The target is a T9SS type A sorting domain-containing protein, possibly shown here as a single domain, and the binder is a 74-residue helical minibinder.

Target sequence: MPDIGADETDIISGIEPVSTTTIPNDYNLYQNYPNPFNPSTTIEFALPAPGFVTLSIFNILGEKVATLVSENLVAGNYKYHWNAKGMTSGVYLYKLEAGNNILVRKMILLR

Starting binder: DEEEEEEEEEEFKELYKAAKELFKKYGLDPELLKILKKRYEEYRKSGNYSSDEIFSSMWLSIQRLKPLLEKLAQ

The two are predicted to dock like this:
């Protein structure tokens, strides 16, 4: 039987779908740009939910060479800049760790 | 000392073999392994590390590379 309480209009309004066009539907790690880069590039990623996030960069030998993100972030789309000044030309890997997700991509530094 | 140089050469060959096997398994160009020798020499020339410390550090880094390459392949 439906509840005839006066607060039903507020509850129904709160139940209606909220637009999420600015909030991502899934975890995504995008290809850096520019790629190849010299010496700076931008890394983008998407978070559908809040949580602790790390974004780390490794050389092709598995050594961690930078941490761009290590903090709690809200859901959204993010851009982080990396300046690889002093780094050797070559292939680097970047890893996003957020929630139960680990995503890895590669990028090419041409100095 | 010749004996120390031979031990260091053997250690580098082990690092190279491990990295080469991972690169082969995950389809990476073996030309990328040129940086391994350069990185090894950088550690040696710094004067801050013993041969054992260099091998251990680089060996562990190569072993950590495996899960990164697994995710990259997905």
């Amino acid at each position: 039987m439906p509840d005839i309480g006066a607060d039903e209009t507020d509850i129904i309004s709160g139940i209606e779908p909220v637009s999420t066009t600015t909030i991502p539907n899934d975890y995504n790690l995008y290809q850096n740009y520019p790629n190849p880069f010299n010496p700076s590039t931008t890394i983008e990623f998407a978070l559908p939910a809040p949580g602790f996030v790390t974004l780390s960069i490794f050389n092709i030998l598995g050594e961690k060479v930078a941490t761009l993100v290590s903090e709690n972030l809200v859901a959204g789309n993010y851009k982080y800049h990396w300046n690889a000044k002093g780094m050797t030309s070559g292939v680097y890997l970047y890893k996003l760790e957020a929630g139960n997700n680990i995503l890895v991509r590669k990028m090419i530094l041409l100095r | 000392d010749e004996e120390e140089e031979e031990e260091e050469e053997e250690e580098f060959k082990e690092l190279y073999k491990a990295a080469k096997e991972l690169f082969k398994k995950y389809g990476l160009d073996p030309e990328l392994l040129k940086i391994l020798k350069k990185r090894y020499e950088e550690y040696r020339k710094s004067g801050n590390y013993s041969s054992d410390e260099i091998f251990s550090s680089m060996w562990l880094s190569i072993q950590r590379l495996k899960p990164l390459l697994e995710k990259l392949a997905q």

The target's site combines a loop, N59 to E63, with nearby T88 and strand residues F58, G90, V91, L93, K95, I102 and V104 to K106. All structures and binding effects here come from prediction, not laboratory testing. Each variant modifies the incumbent, the best design so far, and is compared with it.

## Variant 1: L36I + S61K

In the L36I + S61K variant, predicted recognition of the target is poorer. I36 still rests on target L61. K61 forms a salt bridge with target E63 but gives up serine's contact with target G62, and binder L65 loses target L61. The added charge pair apparently does not compensate.

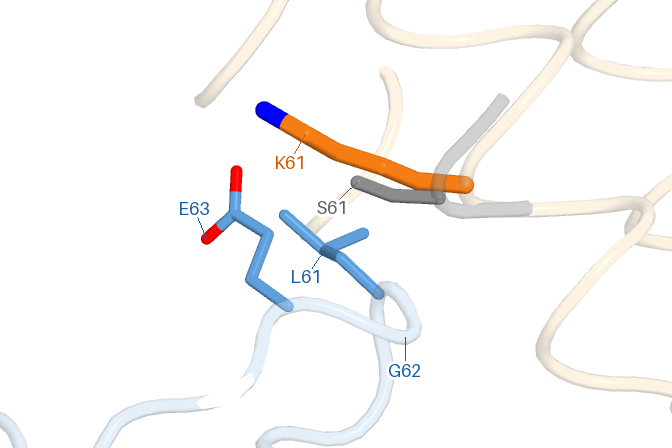
S61K beside target L61, G62 and E63, with the old side chain gray, the new one orange and target residues blue. Only one of the repeated predictions is pictured each time, with dashes for its possible hydrogen bonds; some don't hold up in repeat predictions, and the text doesn't count them.

## Variant 2: M58L + L65Y

M58L + L65Y yields a much looser binder in the model. Binder L65 lies against target I60, L61 and G62, whereas Y65 finds no steady partner and the binder docks differently. Position 58, previously free, grazes target I4. Tyrosine may be too bulky for the loop, though neither replacement is tested alone.

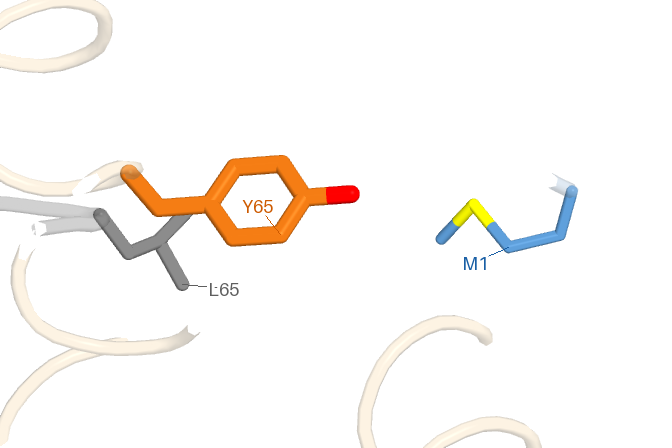
L65Y near target M1, with the old binder overlaid on the new pose.

## Variant 3: L32Y + L36F

L32Y + L36F is expected to render the binder less potent. Y32 reaches target G90 and V91, where leucine only brushed I60, and F36 keeps target L61. Binder I35 gains target I60, but binder Y43 loses its hydrogen bond to target E63, and binder S61 leaves target G62 and E63. Those losses may outweigh the new packing.

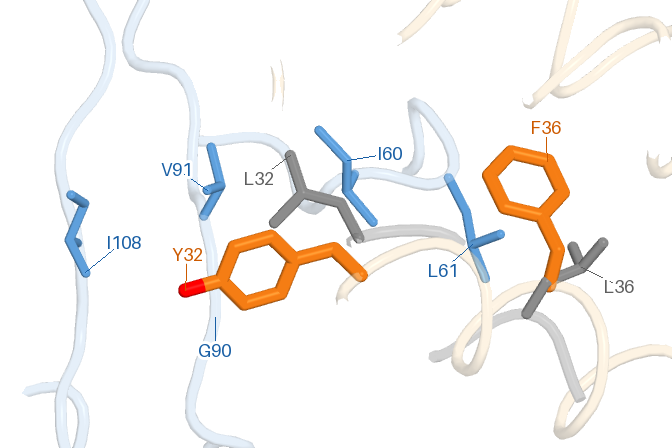
L32Y and L36F with target I60, L61, G90, V91 and I108.

## Variant 4: I35L

Computationally, the binder carrying I35L binds more favorably than the incumbent and takes its place. Isoleucine packs against target L61, while leucine lightly touches target I60, L61 and T88. These contacts do not explain the gain; leucine's greater preference for helices may contribute.

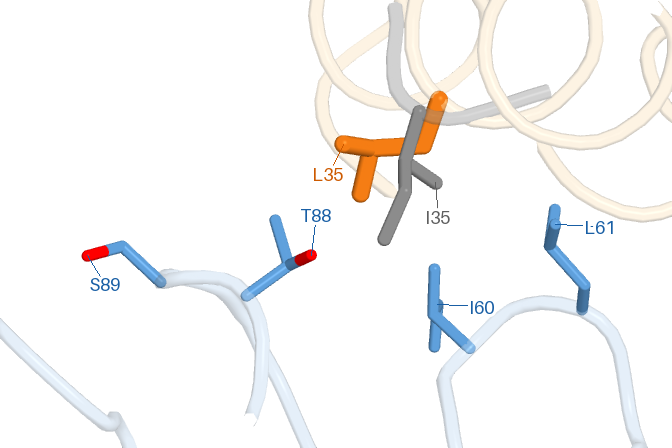
I35L beside target I60, L61, T88 and S89.

## Variant 5: S61G + L65Q

When S61G + L65Q is introduced, predicted binding declines sharply. Both binder positions leave the target's I60–E63 stretch, and in a new pose G61 skims target G14 and I15 while Q65 meets target I11. Glycine tends to loosen a helix, and polar glutamine probably suits the hydrophobic loop poorly.

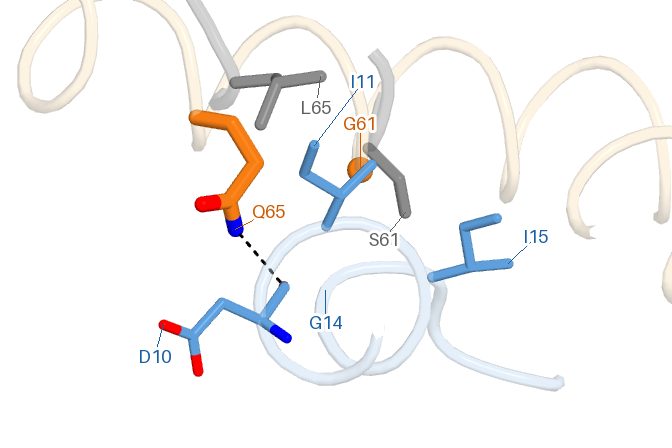
S61G and L65Q near target D10, I11, G14 and I15, with the old binder overlaid on the new pose.

## Variant 6: Y16M

With Y16M in place, modelled binding is weaker than the incumbent's. Neither side chain at this helix 1 position has a steady target contact, so any effect is presumably indirect, perhaps through the binder's fold.

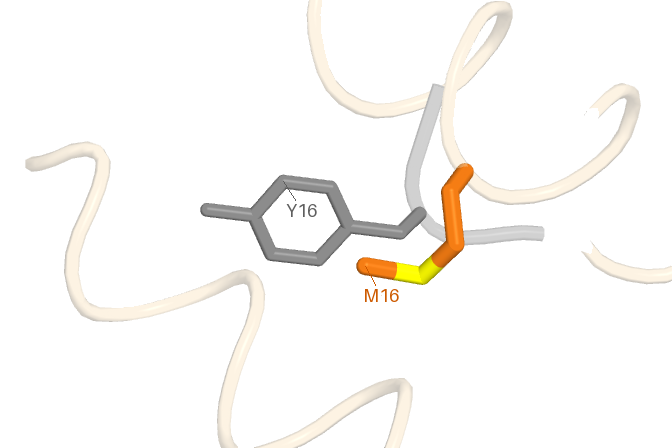
Y16M, with no target residue near enough to draw.

## Variant 7: L36K + R39Y + I62Q + K71L

In this variant, predicted recognition is far poorer, and the model cannot place the binder reliably. The incumbent's L36, R39 and, marginally, I62 meet target L61, while its K71 lies on target I102 and V104. Putting a charge beside target L61 and removing R39's salt bridge to target E63 are both plausible causes.

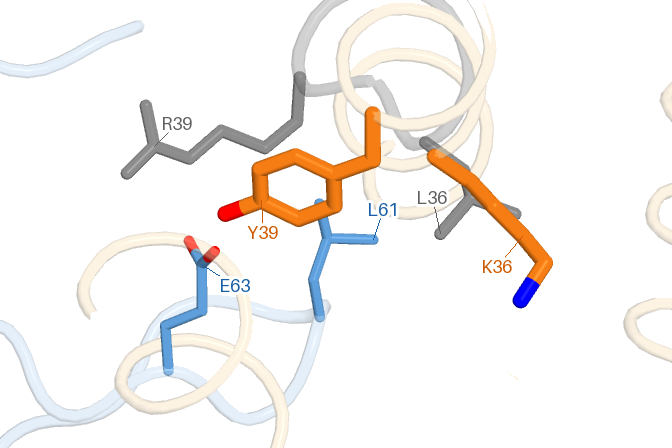
R39Y and L36K by target L61 and E63, with the variant overlaid on the earlier pose.

## Variant 8: I62Y + L72A

I62Y + L72A yields a much looser predicted binder, with no dependable pose. In the incumbent, I62 only brushes target L61, while L72 covers target V104, R105 and K106. Alanine offers those strand residues less surface, but the pair cannot show which replacement matters.

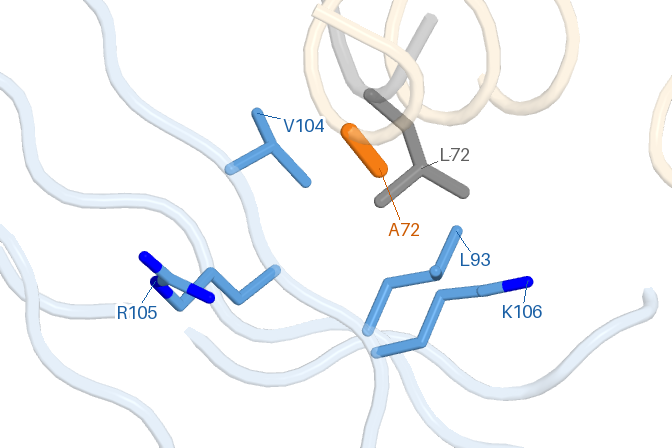
L72A with target L93, V104, R105 and K106.

## Variant 9: R39H + I62V + K71I + L72A

This combination is predicted to leave the binder far less potent, again without a trustworthy pose. Histidine is shorter than binder R39 and mostly uncharged, so it is unlikely to keep the salt bridge to target E63. Both binder residues on target V104 also change, as does the one grazing target L61, so the cause is unresolved.

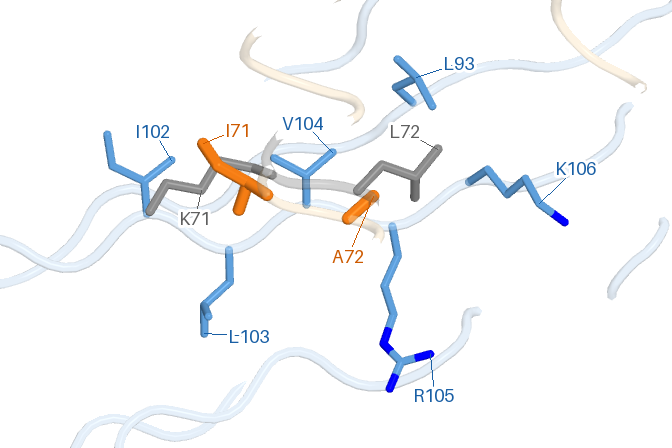
L72A and K71I with target L93 and I102 to K106.

## Variant 10: K45R + S61N + R64N + L72A

Computationally, this variant binds more favorably and becomes the incumbent. N61 keeps target G62 and E63, and position 45 remains off the interface. N64 gives up arginine's packing on target F58 and hydrogen bond to the G62 backbone. A72 holds target V104 and R105 but not K106, while binder L69 gains target L93 and binder L65 loses target L61.

Helix 3 may be settling differently against the strands. L72A also appears in variants 8 and 9, so it is evidently tolerated in some company.

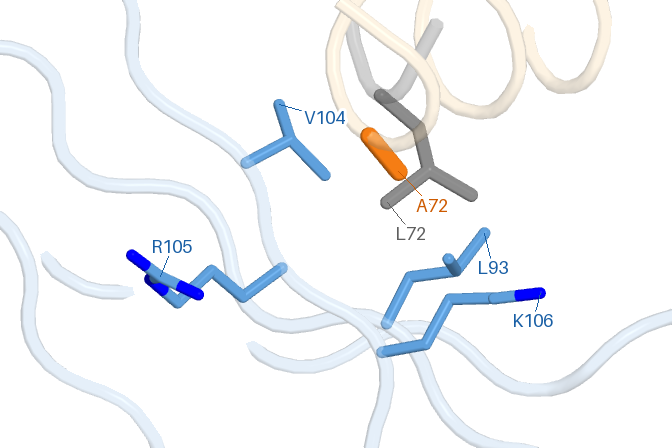
L72A against target L93, V104, R105 and K106.

## Variant 11: E31N + L35V + N48D + A72L

When these replacements are introduced, predicted binding declines. Binder positions 31 and 48 stay clear of the target, and V35 keeps target L61. L72 regains target K106, but binder L68 loses target V104 and binder L69 loses target L93. The larger residue may prop helix 3 away from the strands, although valine's low helix propensity could also matter.

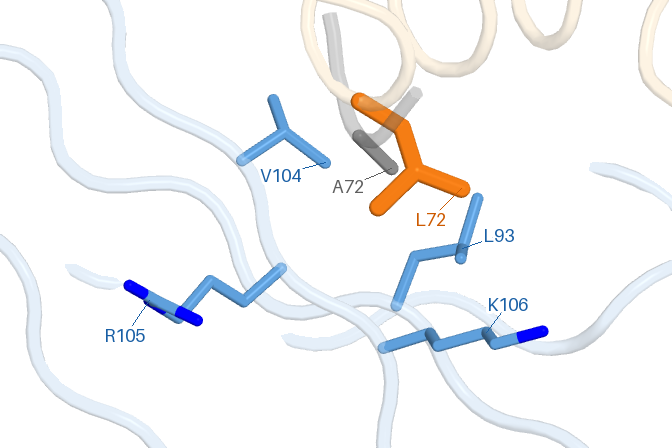
A72L with target L93, V104, R105 and K106.

## Variant 12: L65D + K71W

With L65D + K71W in place, computed binding is much weaker and the pose is uncertain. Aspartate puts a negative charge where leucine meets target I60 and G62, probably a costly burial. Tryptophan adds a rigid ring where flexible lysine lies on target I102 and V104.

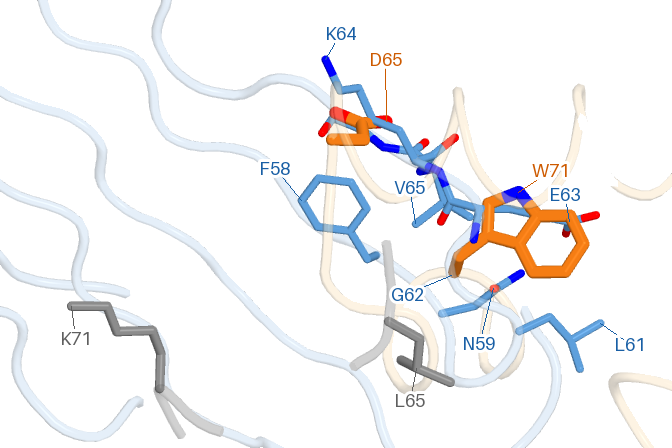
L65D and K71W with target F58, N59 and L61 to A66, the variant overlaid on the earlier pose.

## Variant 13: Y43M + L68N

In the Y43M + L68N variant, predicted recognition is poorer and the binder sits differently. Neither new residue holds a steady contact. Binder Y43 only grazes target E63, but L68 nestles among target F58, L93, K95 and V104, so losing that hydrophobic side chain is the likelier cause.

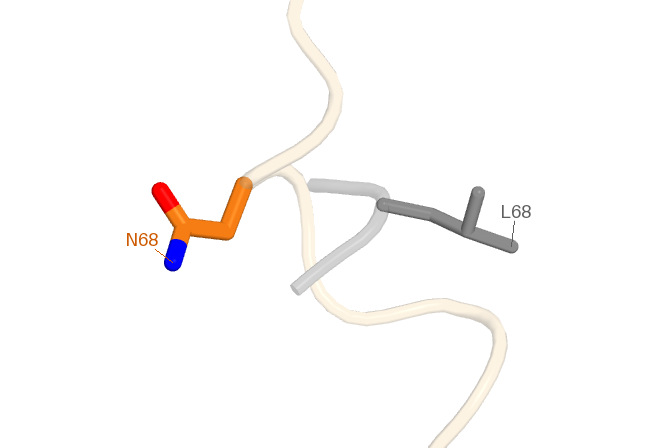
L68N, with the old binder overlaid on the new pose and no target residue near enough to draw.

## Variant 14: L36Y + I62Y

L36Y + I62Y yields a tighter binder in the model and becomes the incumbent. As before, position 36 packs on target L61 and position 62 just touches it, so the contacts leave the gain unexplained. Aromatic rings may cover that leucine better, but L36F in variant 3 and I62Y in variant 8 suggest that any benefit depends on context.

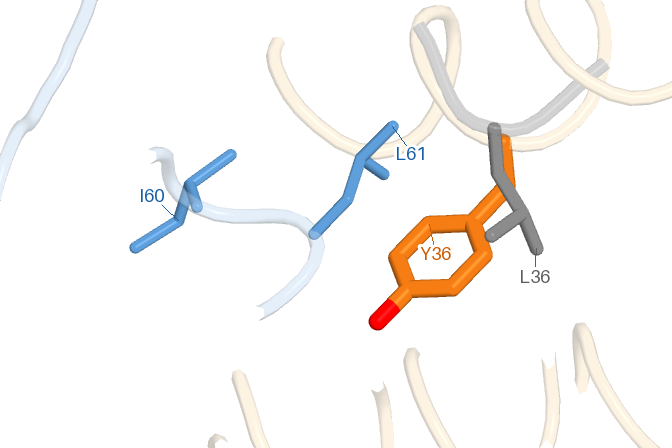
L36Y beside target I60 and L61.

## Variant 15: N61R + L65G

N61R + L65G is expected to make the binder far less potent, and no convincing pose emerges. Arginine could pair with target E63 but may be too long where asparagine fits against target G62. Glycine removes the side chain resting on target I60 and G62 and may weaken helix 3.

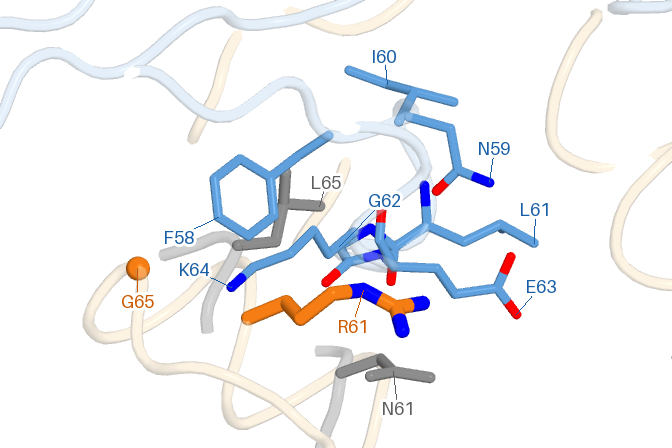
N61R and L65G by target F58 to K64, with the variant overlaid on the earlier pose.

## Variant 16: Y62R + L68I

Computationally, the binder carrying Y62R + L68I binds far less favorably, with no reliable placement. Arginine brings a charge near target L61. Isoleucine stays hydrophobic, but branches closer to the backbone and may not fit among target F58, L93, K95 and V104 as leucine does. Either could be responsible.

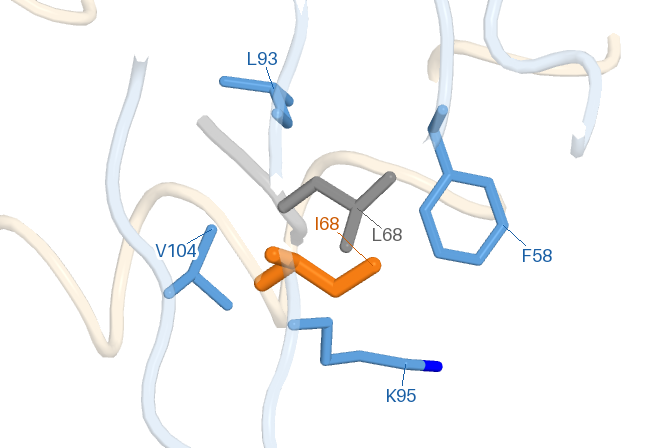
L68I with target F58, L93, K95 and V104.

## The overall best design

Variant 14 is the best, carrying I35L + L36Y + K45R + S61N + I62Y + R64N + L72A. Its predicted binding is far better than the starting binder's, and its interface is modelled with confidence.

Final binder: DEEEEEEEEEEFKELYKAAKELFKKYGLDPELLKLYKKRYEEYRRSGNYSSDEIFSSMWLNYQNLKPLLEKAAQ

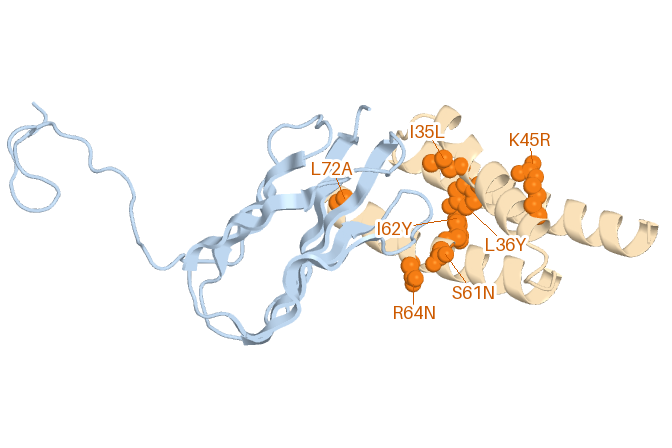
The final complex, with the target pale blue, the binder pale orange and side chains that differ from the start as orange spheres.

## What the target wants

At the target's loop, the predictions favor hydrophobic cover: binder F23, L28 and L65 on target I60, binder L35 and Y36 on target L61, and binder L32 on nearby target V91. Binder R39 supplies a salt bridge to target E63, and a compact polar residue at binder position 61, asparagine in the best design, fits against target G62 and E63.

On the strands, they favor binder L68 among target F58, L93, K95 and V104, binder L69 on target L93, and binder K71 along target I102 and V104. A small residue at binder position 72 suits the final arrangement, though not every combination.

The predictions disfavor replacing binder L65, L68, R39 or K71, and adding charge near target L61, although this evidence all comes from combined replacements. Binder Y16 is also worth keeping despite having no steady target contact.